# Interface mutations in a minibinder against ribonuclease VapC

The target is bacterial ribonuclease VapC: MILPDANLLLYAYDSDSPFHKAAAKWWTGLLSGHAPVGLCPVVIFSFLRLATHARVYERPLTVAEATARISSWIERPNVRVLYPGPKHLDVVCSLLTAAGTAGNLVSDAQIAALALEYGAEVHSADTDFARFKGLKWTNPLSHEE

The starting binder is: VRPKTADEYHEELIRLLLKTGNDKDERVIEIYRKLDALYAEKYRGLSISEMSPMMLAVYRRNQ

Predicted starting complex, target first:
């Protein structure tokens, strides 16, 4: 199972990004492929917040456009929405304790904890995921050909 | 150390906003200032009809 982070999804829909072509190919490949894809609420909400943000993008998506994208992903037969289980908080706190810090890592730790709970691999451009031991993490945009 | 490009600042902006969720974060505000300066240089020669809302906002702040 692959759990995509919001940064890759934002690149996939930003035609002005230097990462756009690679991210769009990666994302369309996942949505049309056979591998299970897990979307978590933290990632979905981060996409919704930033993709519509007029200070971040010169042509932000409307709320209707952003929600239509999210719906189209969730409707794919290989896509599942991943919710925290009963142990989620314990897993998050264990990840942060082992990393020795919290602050900006808390957002990443929530995603990492869900990946561990569901046996998923995180796909993200954020190198901070390397700080979580036992987590499978790959940056599919910097991957060797 | 070379100056960052607009694309590099935009990448850092996305990273900070994804982690903090806070438009009032001092680092986010500083990146907004840096991008405004870089876009003001980049939009030179564009007509107003070619400018996005972000470019128009940058144009007005640099008049």
């Amino acid at each position: 199972m692959i759990l995509p982070d919001a940064n890759l999804l934002l690149y996939a829909y930003d035609s002005d990004s230097p990462f756009h072509k690679a991210a769009a190919k990666w994302w369309t490949g996942l949505l049309s492929g056979h591998a299970p894809v897990g979307l978590c609420p933290v990632v979905i909400f981060s996409f919704l917040r930033l993709a519509t943000h007029a200070r971040v993008y010169e042509r932000p998506l409307t709320v209707a456009e952003a929600t239509a994208r999210i719906s189209s992903w969730i409707e794919r037969p290989n896509v599942r929405v991943l919710y925290p289980g009963p142990k989620h908080l314990d897993v998050v706190c264990s990840l942060l304790t082992a990393a020795g810090t919290a602050g900006n890592l808390v957002s990443d730790a929530q995603i990492a904890a869900l990946a561990l709970e569901y046996g998923a691999e995180v796909h993200s451009a954020d190198t901070d995921f390397a700080r979580f031991k036992g987590l499978k993490w790959t940056n599919p945009l910097s991957h060797e050909e | 150390v070379r100056p960052k490009t607009a694309d590099e600042y935009h990448e850092e902006l996305i990273r900070l906003l994804l982690k903090t969720g806070n438009d009032k974060d001092e680092r986010v505000i500083e990146i907004y200032r840096k991008l405004d300066a870089l876009y003001a240089e980049k939009y030179r020669g564009l007509s107003i009809s070619e400018m996005s809302p972000m470019m128009l906002a940058v144009y007005r702040r640099n008049q």

All structures and changes in binding described here are computed, not measured.

## Helix 1 and the contacts with target R55

The first mutant combines binder mutations E11D and D36S and is predicted to bind far worse than the starting design. Originally, E11 on binder helix 1 rests against target F19, and D36 on helix 2 forms a salt bridge with target R55. The mutant cannot be placed reliably on the target. A shorter side chain at 11 may fall short of F19, and serine cannot supply the charge at 36, but their separate costs are unknown.

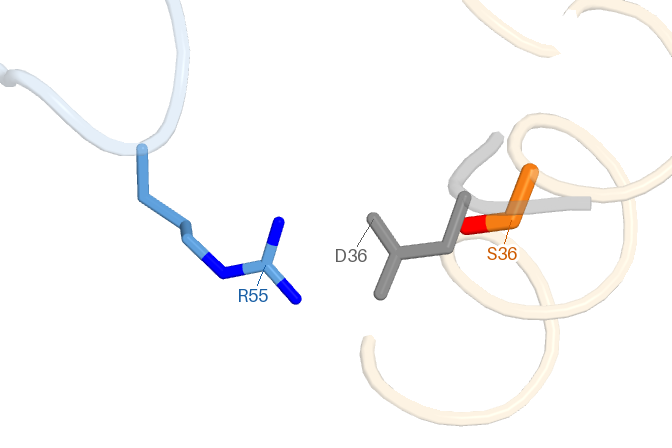
D36S near target R55, with the mutant laid onto the earlier pose, the old side chain in gray, the new one in orange and the target residue in blue. Dashes in these pictures mark polar contacts in a single prediction; the text counts only contacts that most of the models share.

L18M with K19A, both on helix 1, is predicted to be strongly deleterious. In the starting design, L18 nestles among target A6, N7, L10, S46 and L50, while K19 lies against target N104 and forms salt bridges with D108, D126 and D128. No dependable binding mode emerges for the mutant. Removing the charge that complements this acidic cluster is a plausible cause, although methionine may also fit the leucine site poorly.

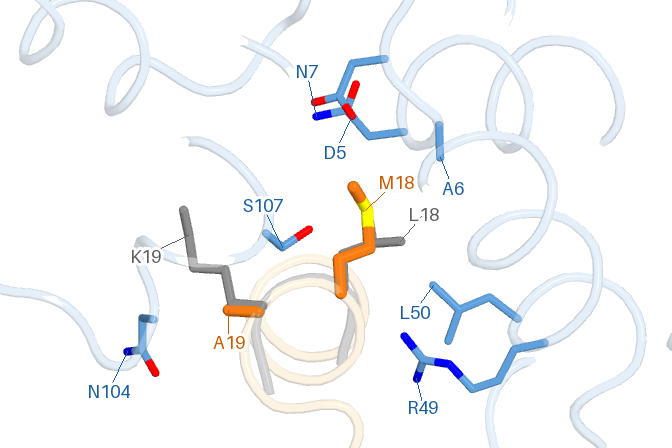
L18M and K19A with target D5, A6, N7, R49, L50, N104 and S107.

The I14L and R61F mutant is predicted to bind much worse. Binder I14 on helix 1 only grazes target L10, L50, V56 and Y57, and R61 on helix 3 lies against target R55 despite their shared positive charge. Removing that repulsion might seem helpful, yet the mutant's position on the target is uncertain, and the original contacts do not reveal which mutation is responsible.

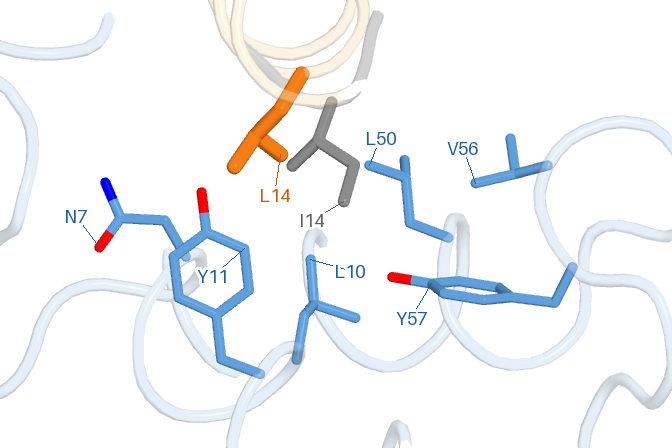
I14L, superimposed on the earlier pose, with target N7, L10, Y11, L50, V56 and Y57.

Pairing K19R on helix 1 with R27M on helix 2 is predicted to be highly deleterious. Binder R27 makes only marginal contact with target N104, whereas K19 engages the acidic cluster. Arginine keeps the positive charge, but its broad, flat end may suit those aspartates less well than lysine's compact amino group. This remains tentative, since the mutant has no reliable bound structure and R27M also removes a charge.

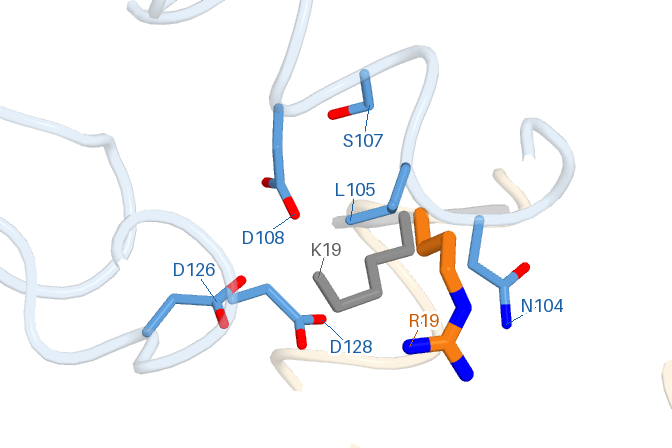
K19R, laid onto the earlier pose, with target N104, L105, S107, D108, D126 and D128.

With G21P and P53Y, the binder is predicted to bind far worse. Its G21 sits in the loop after helix 1 and brushes target R49, while P53 on helix 3 has no persistent target contact. These contacts explain little, and the mutant adopts no convincing bound arrangement. Because proline restricts the backbone, adding one and removing another may disturb the binder's own shape.

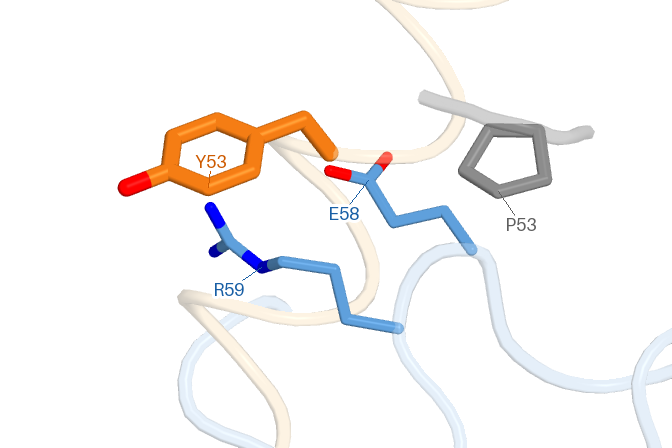
P53Y, superimposed on the earlier pose, near target E58 and R59.

The helix 1 mutations H10L, I14M and K19Y are together predicted to be strongly deleterious, leaving the starting design as the running best. Binder H10 hydrogen-bonds to the backbone of target V56 and leans on Y57, beside the hydrophobic patch that I14 skims. The mutant's own contacts cannot be assigned with confidence. Leucine cannot make that side-chain hydrogen bond, and tyrosine cannot replace the K19 salt bridges, so either loss could contribute.

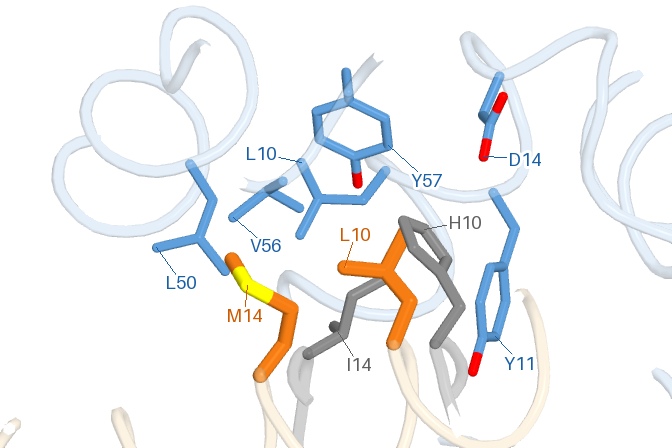
H10L and I14M, laid onto the earlier pose, with target L10, Y11, D14, L50, V56 and Y57.

## The surfaces around target F19 and Y57

The mutant carrying E11I, Y32F and M54F is predicted to bind better and becomes the running best. On helix 1, I11 meets target P18 as well as F19. On helix 2, F32 keeps the contact that tyrosine made with target R55. On helix 3, F54 lies against target Y57 and E58, where methionine engaged only E58. Added nonpolar packing at 11 and 54 probably helps, though no single mutation can be credited.

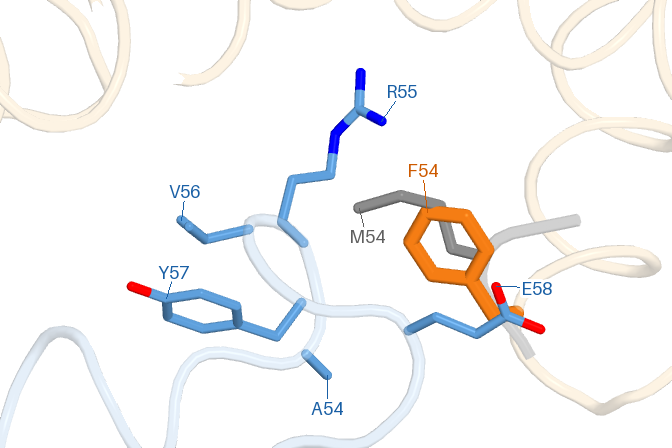
M54F beside target A54, R55, V56, Y57 and E58.

Adding I14V on helix 1 and M55Q on helix 3 is predicted to be beneficial, and both are carried forward. V14 retains light contact with target L10, L50, V56 and Y57 but no longer reaches Y11. Q55, like methionine before it, only grazes target E58, and binder I11 loses its packing against target P18. The contacts do not explain the gain, although a polar glutamine may be better suited to the edge of the interface.

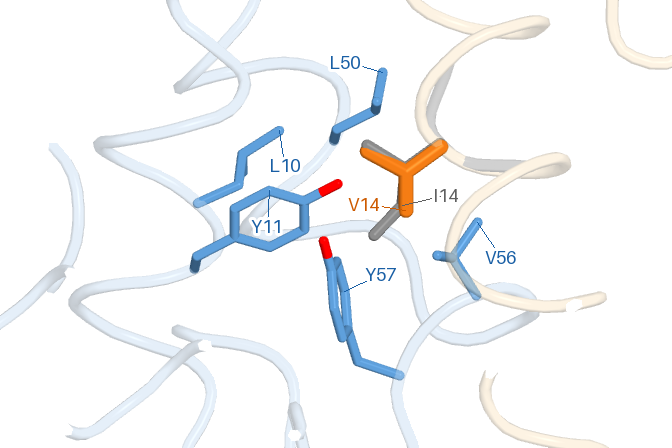
I14V among target L10, Y11, L50, V56 and Y57.

## The periphery of the interface

A57G with Y59W is predicted to be neutral, so the running best is unchanged. Neither helix 3 position holds a lasting contact with the target, before or after mutation. Binder Q55 gains a hydrogen bond to target E58, which shows that an added polar contact need not bring a net predicted benefit.

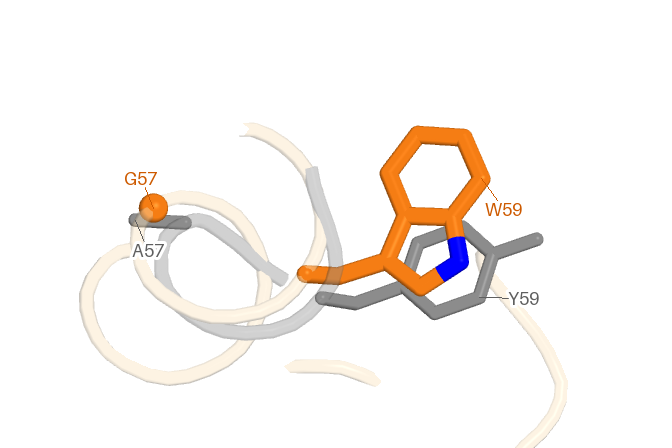
A57G and Y59W, with no target residue close enough to be drawn.

The R15S and N62M mutant is predicted to bind better and takes over as the running best. Binder R15 on helix 1 has a glancing contact with target D128 that serine gives up. Position 62 on helix 3 makes no consistent target contact as either asparagine or methionine. Neither new side chain accounts for the improvement through contact, so the effect may be indirect.

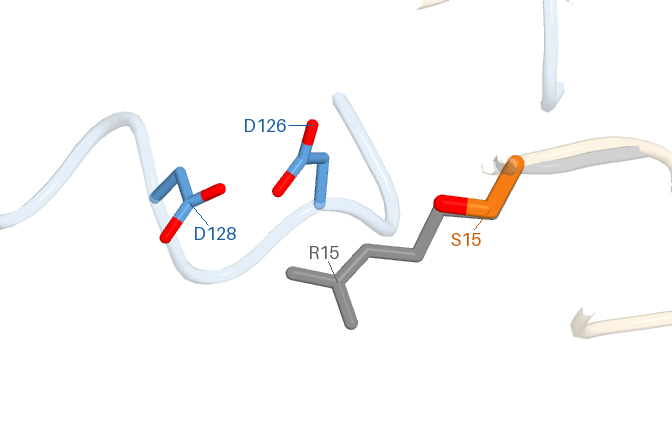
R15S near target D126 and D128.

## The target's H53 to E58 loop and acidic cluster

Together, R27N and F54H are predicted to be deleterious. The binder loses the faint contact between position 27 and target N104, and H54 stays against target E58 but no longer packs with Y57. Elsewhere, binder F32 parts from target V56, and binder S52 loses its hydrogen bond to target E58. The smaller, more polar ring may support this stretch of the interface less well than phenylalanine.

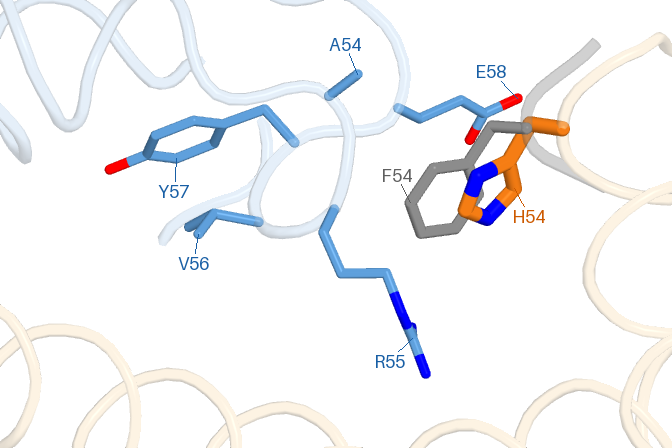
F54H beside target A54, R55, V56, Y57 and E58.

A mutant with the loop mutations D23Y and S52K is predicted to bind much worse. In the running best, D23 both hydrogen-bonds to and rests against target H53, while S52 hydrogen-bonds to target E58. The mutant has no trustworthy placement on the target. Although lysine could in principle pair with E58, both replacements may be too large for sites occupied by short polar side chains.

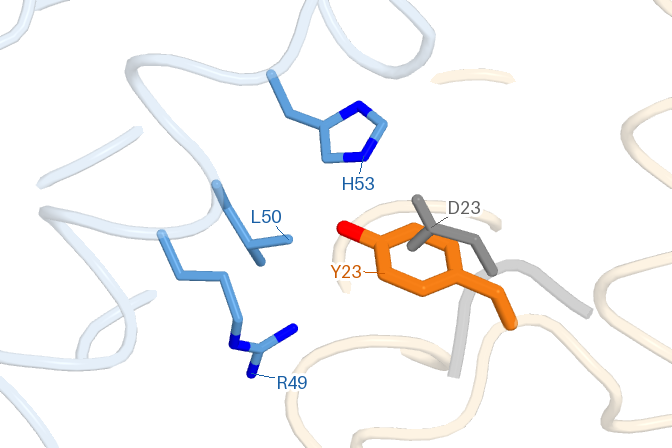
D23Y with target R49, L50 and H53.

Combining I11S, L18I and K19R on helix 1 gives a mutant that is predicted to bind worse. S11 only brushes target Y11 and F19, where isoleucine packed against F19. I18 keeps leucine's partners, target A6, N7, L10 and L50. R19 retains target N104 and the salt bridge with D128 but loses those with D108 and D126, and binder F32 loses its packing with target V56. Reduced charge pairing would fit both mutants containing K19R, although neither isolates it and the smaller S11 may also contribute.

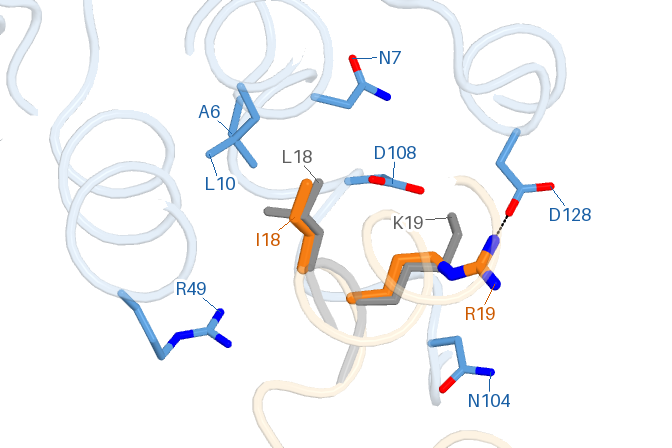
L18I and K19R with target A6, N7, L10, R49, N104, D108 and D128.

R27S with F54N is predicted to be strongly deleterious. S27 no longer reaches target N104. N54 hydrogen-bonds to the backbone of target Y57 and E58 and still lies against E58, but the ring packing with Y57 is gone. Binder F32 again loses target V56, and binder S52 its bond to E58. Taken with F54H, this suggests that nonpolar packing at 54 matters more than added hydrogen bonds, with the caveat that both mutants also replace R27.

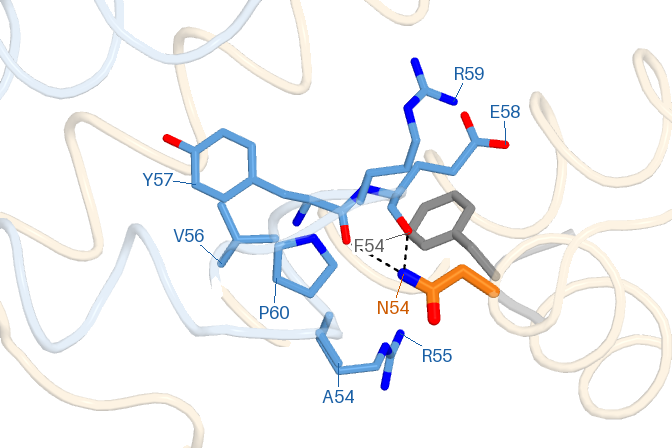
F54N alongside the target segment from A54 to P60.

The F32W and R61Q mutant is predicted to bind far worse. Binder F32 lies against target R55 and V56, whereas W32 contacts H53 and R55 and hydrogen-bonds to the R55 backbone. Q61 sheds both the repulsion and the packing that R61 had with target R55, and the bond from binder S52 to target E58 disappears. The bulkier ring may shift the binder along this loop. Alternatively, R61 packing may outweigh its charge penalty, which would also fit the R61F mutant.

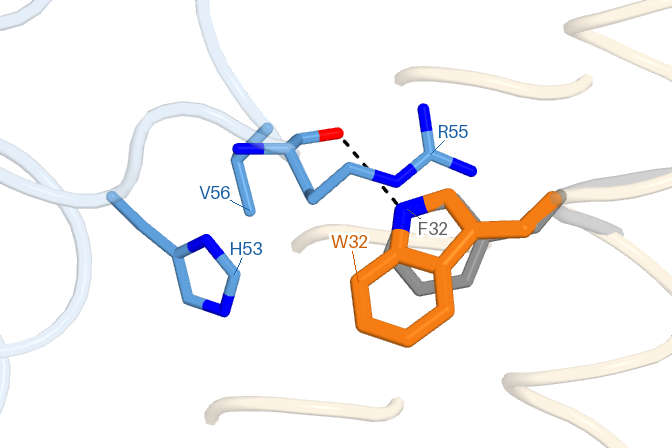
F32W with target H53, R55 and V56.

D23N with Y43A is predicted to be deleterious. Although similar in size to aspartate, N23 loses the hydrogen bond to target H53 and keeps only a slight contact. On helix 2, A43 gives up tyrosine's marginal contact with target E58. A preference for a carboxylate beside H53 would fit both D23N and D23Y, but removing the large Y43 side chain could also unsettle the binder's fold.

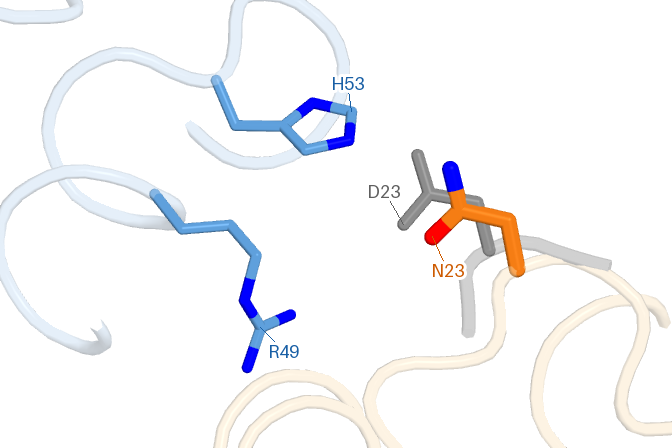
D23N near target R49 and H53.

## The interface as a whole

The best design overall carries E11I, I14V, R15S, Y32F, M54F, M55Q and N62M. It is predicted to bind far better than the starting design, and its interface is modelled with confidence.

Its sequence is: VRPKTADEYHIELVSLLLKTGNDKDERVIEIFRKLDALYAEKYRGLSISEMSPFQLAVYRRMQ

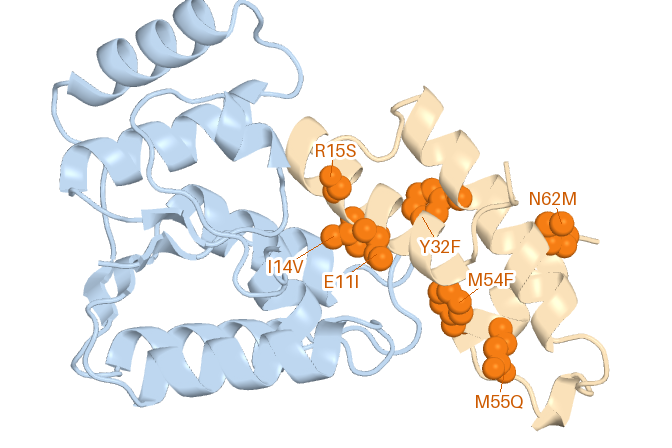
The final complex, with the target in pale blue, the binder in pale orange and side chains that differ from the start as orange spheres.

The predictions favor a binder whose helix 1 places lysine at 19 among target D108, D126 and D128, with aliphatic side chains nearby: L18 against target A6, N7, L10 and L50, L17 against L50, L13 against V56, and I11 against F19. Along the target's H53 to E58 loop, they favor phenylalanine at binder positions 32 and 54, supported by polar links from binder H10 to the V56 backbone, D23 to H53, D36 to R55 and S52 to E58. Binder R61 remains beside target R55 despite the like charge.

Because every mutant combines mutations, preferences at single positions are inferences. The predictions argue against replacing K19, even with arginine, putting polar residues at 54, enlarging the ring at 32, and removing the existing polar links. They also suggest caution with G21 and P53, which may shape the binder while making little contact with the target.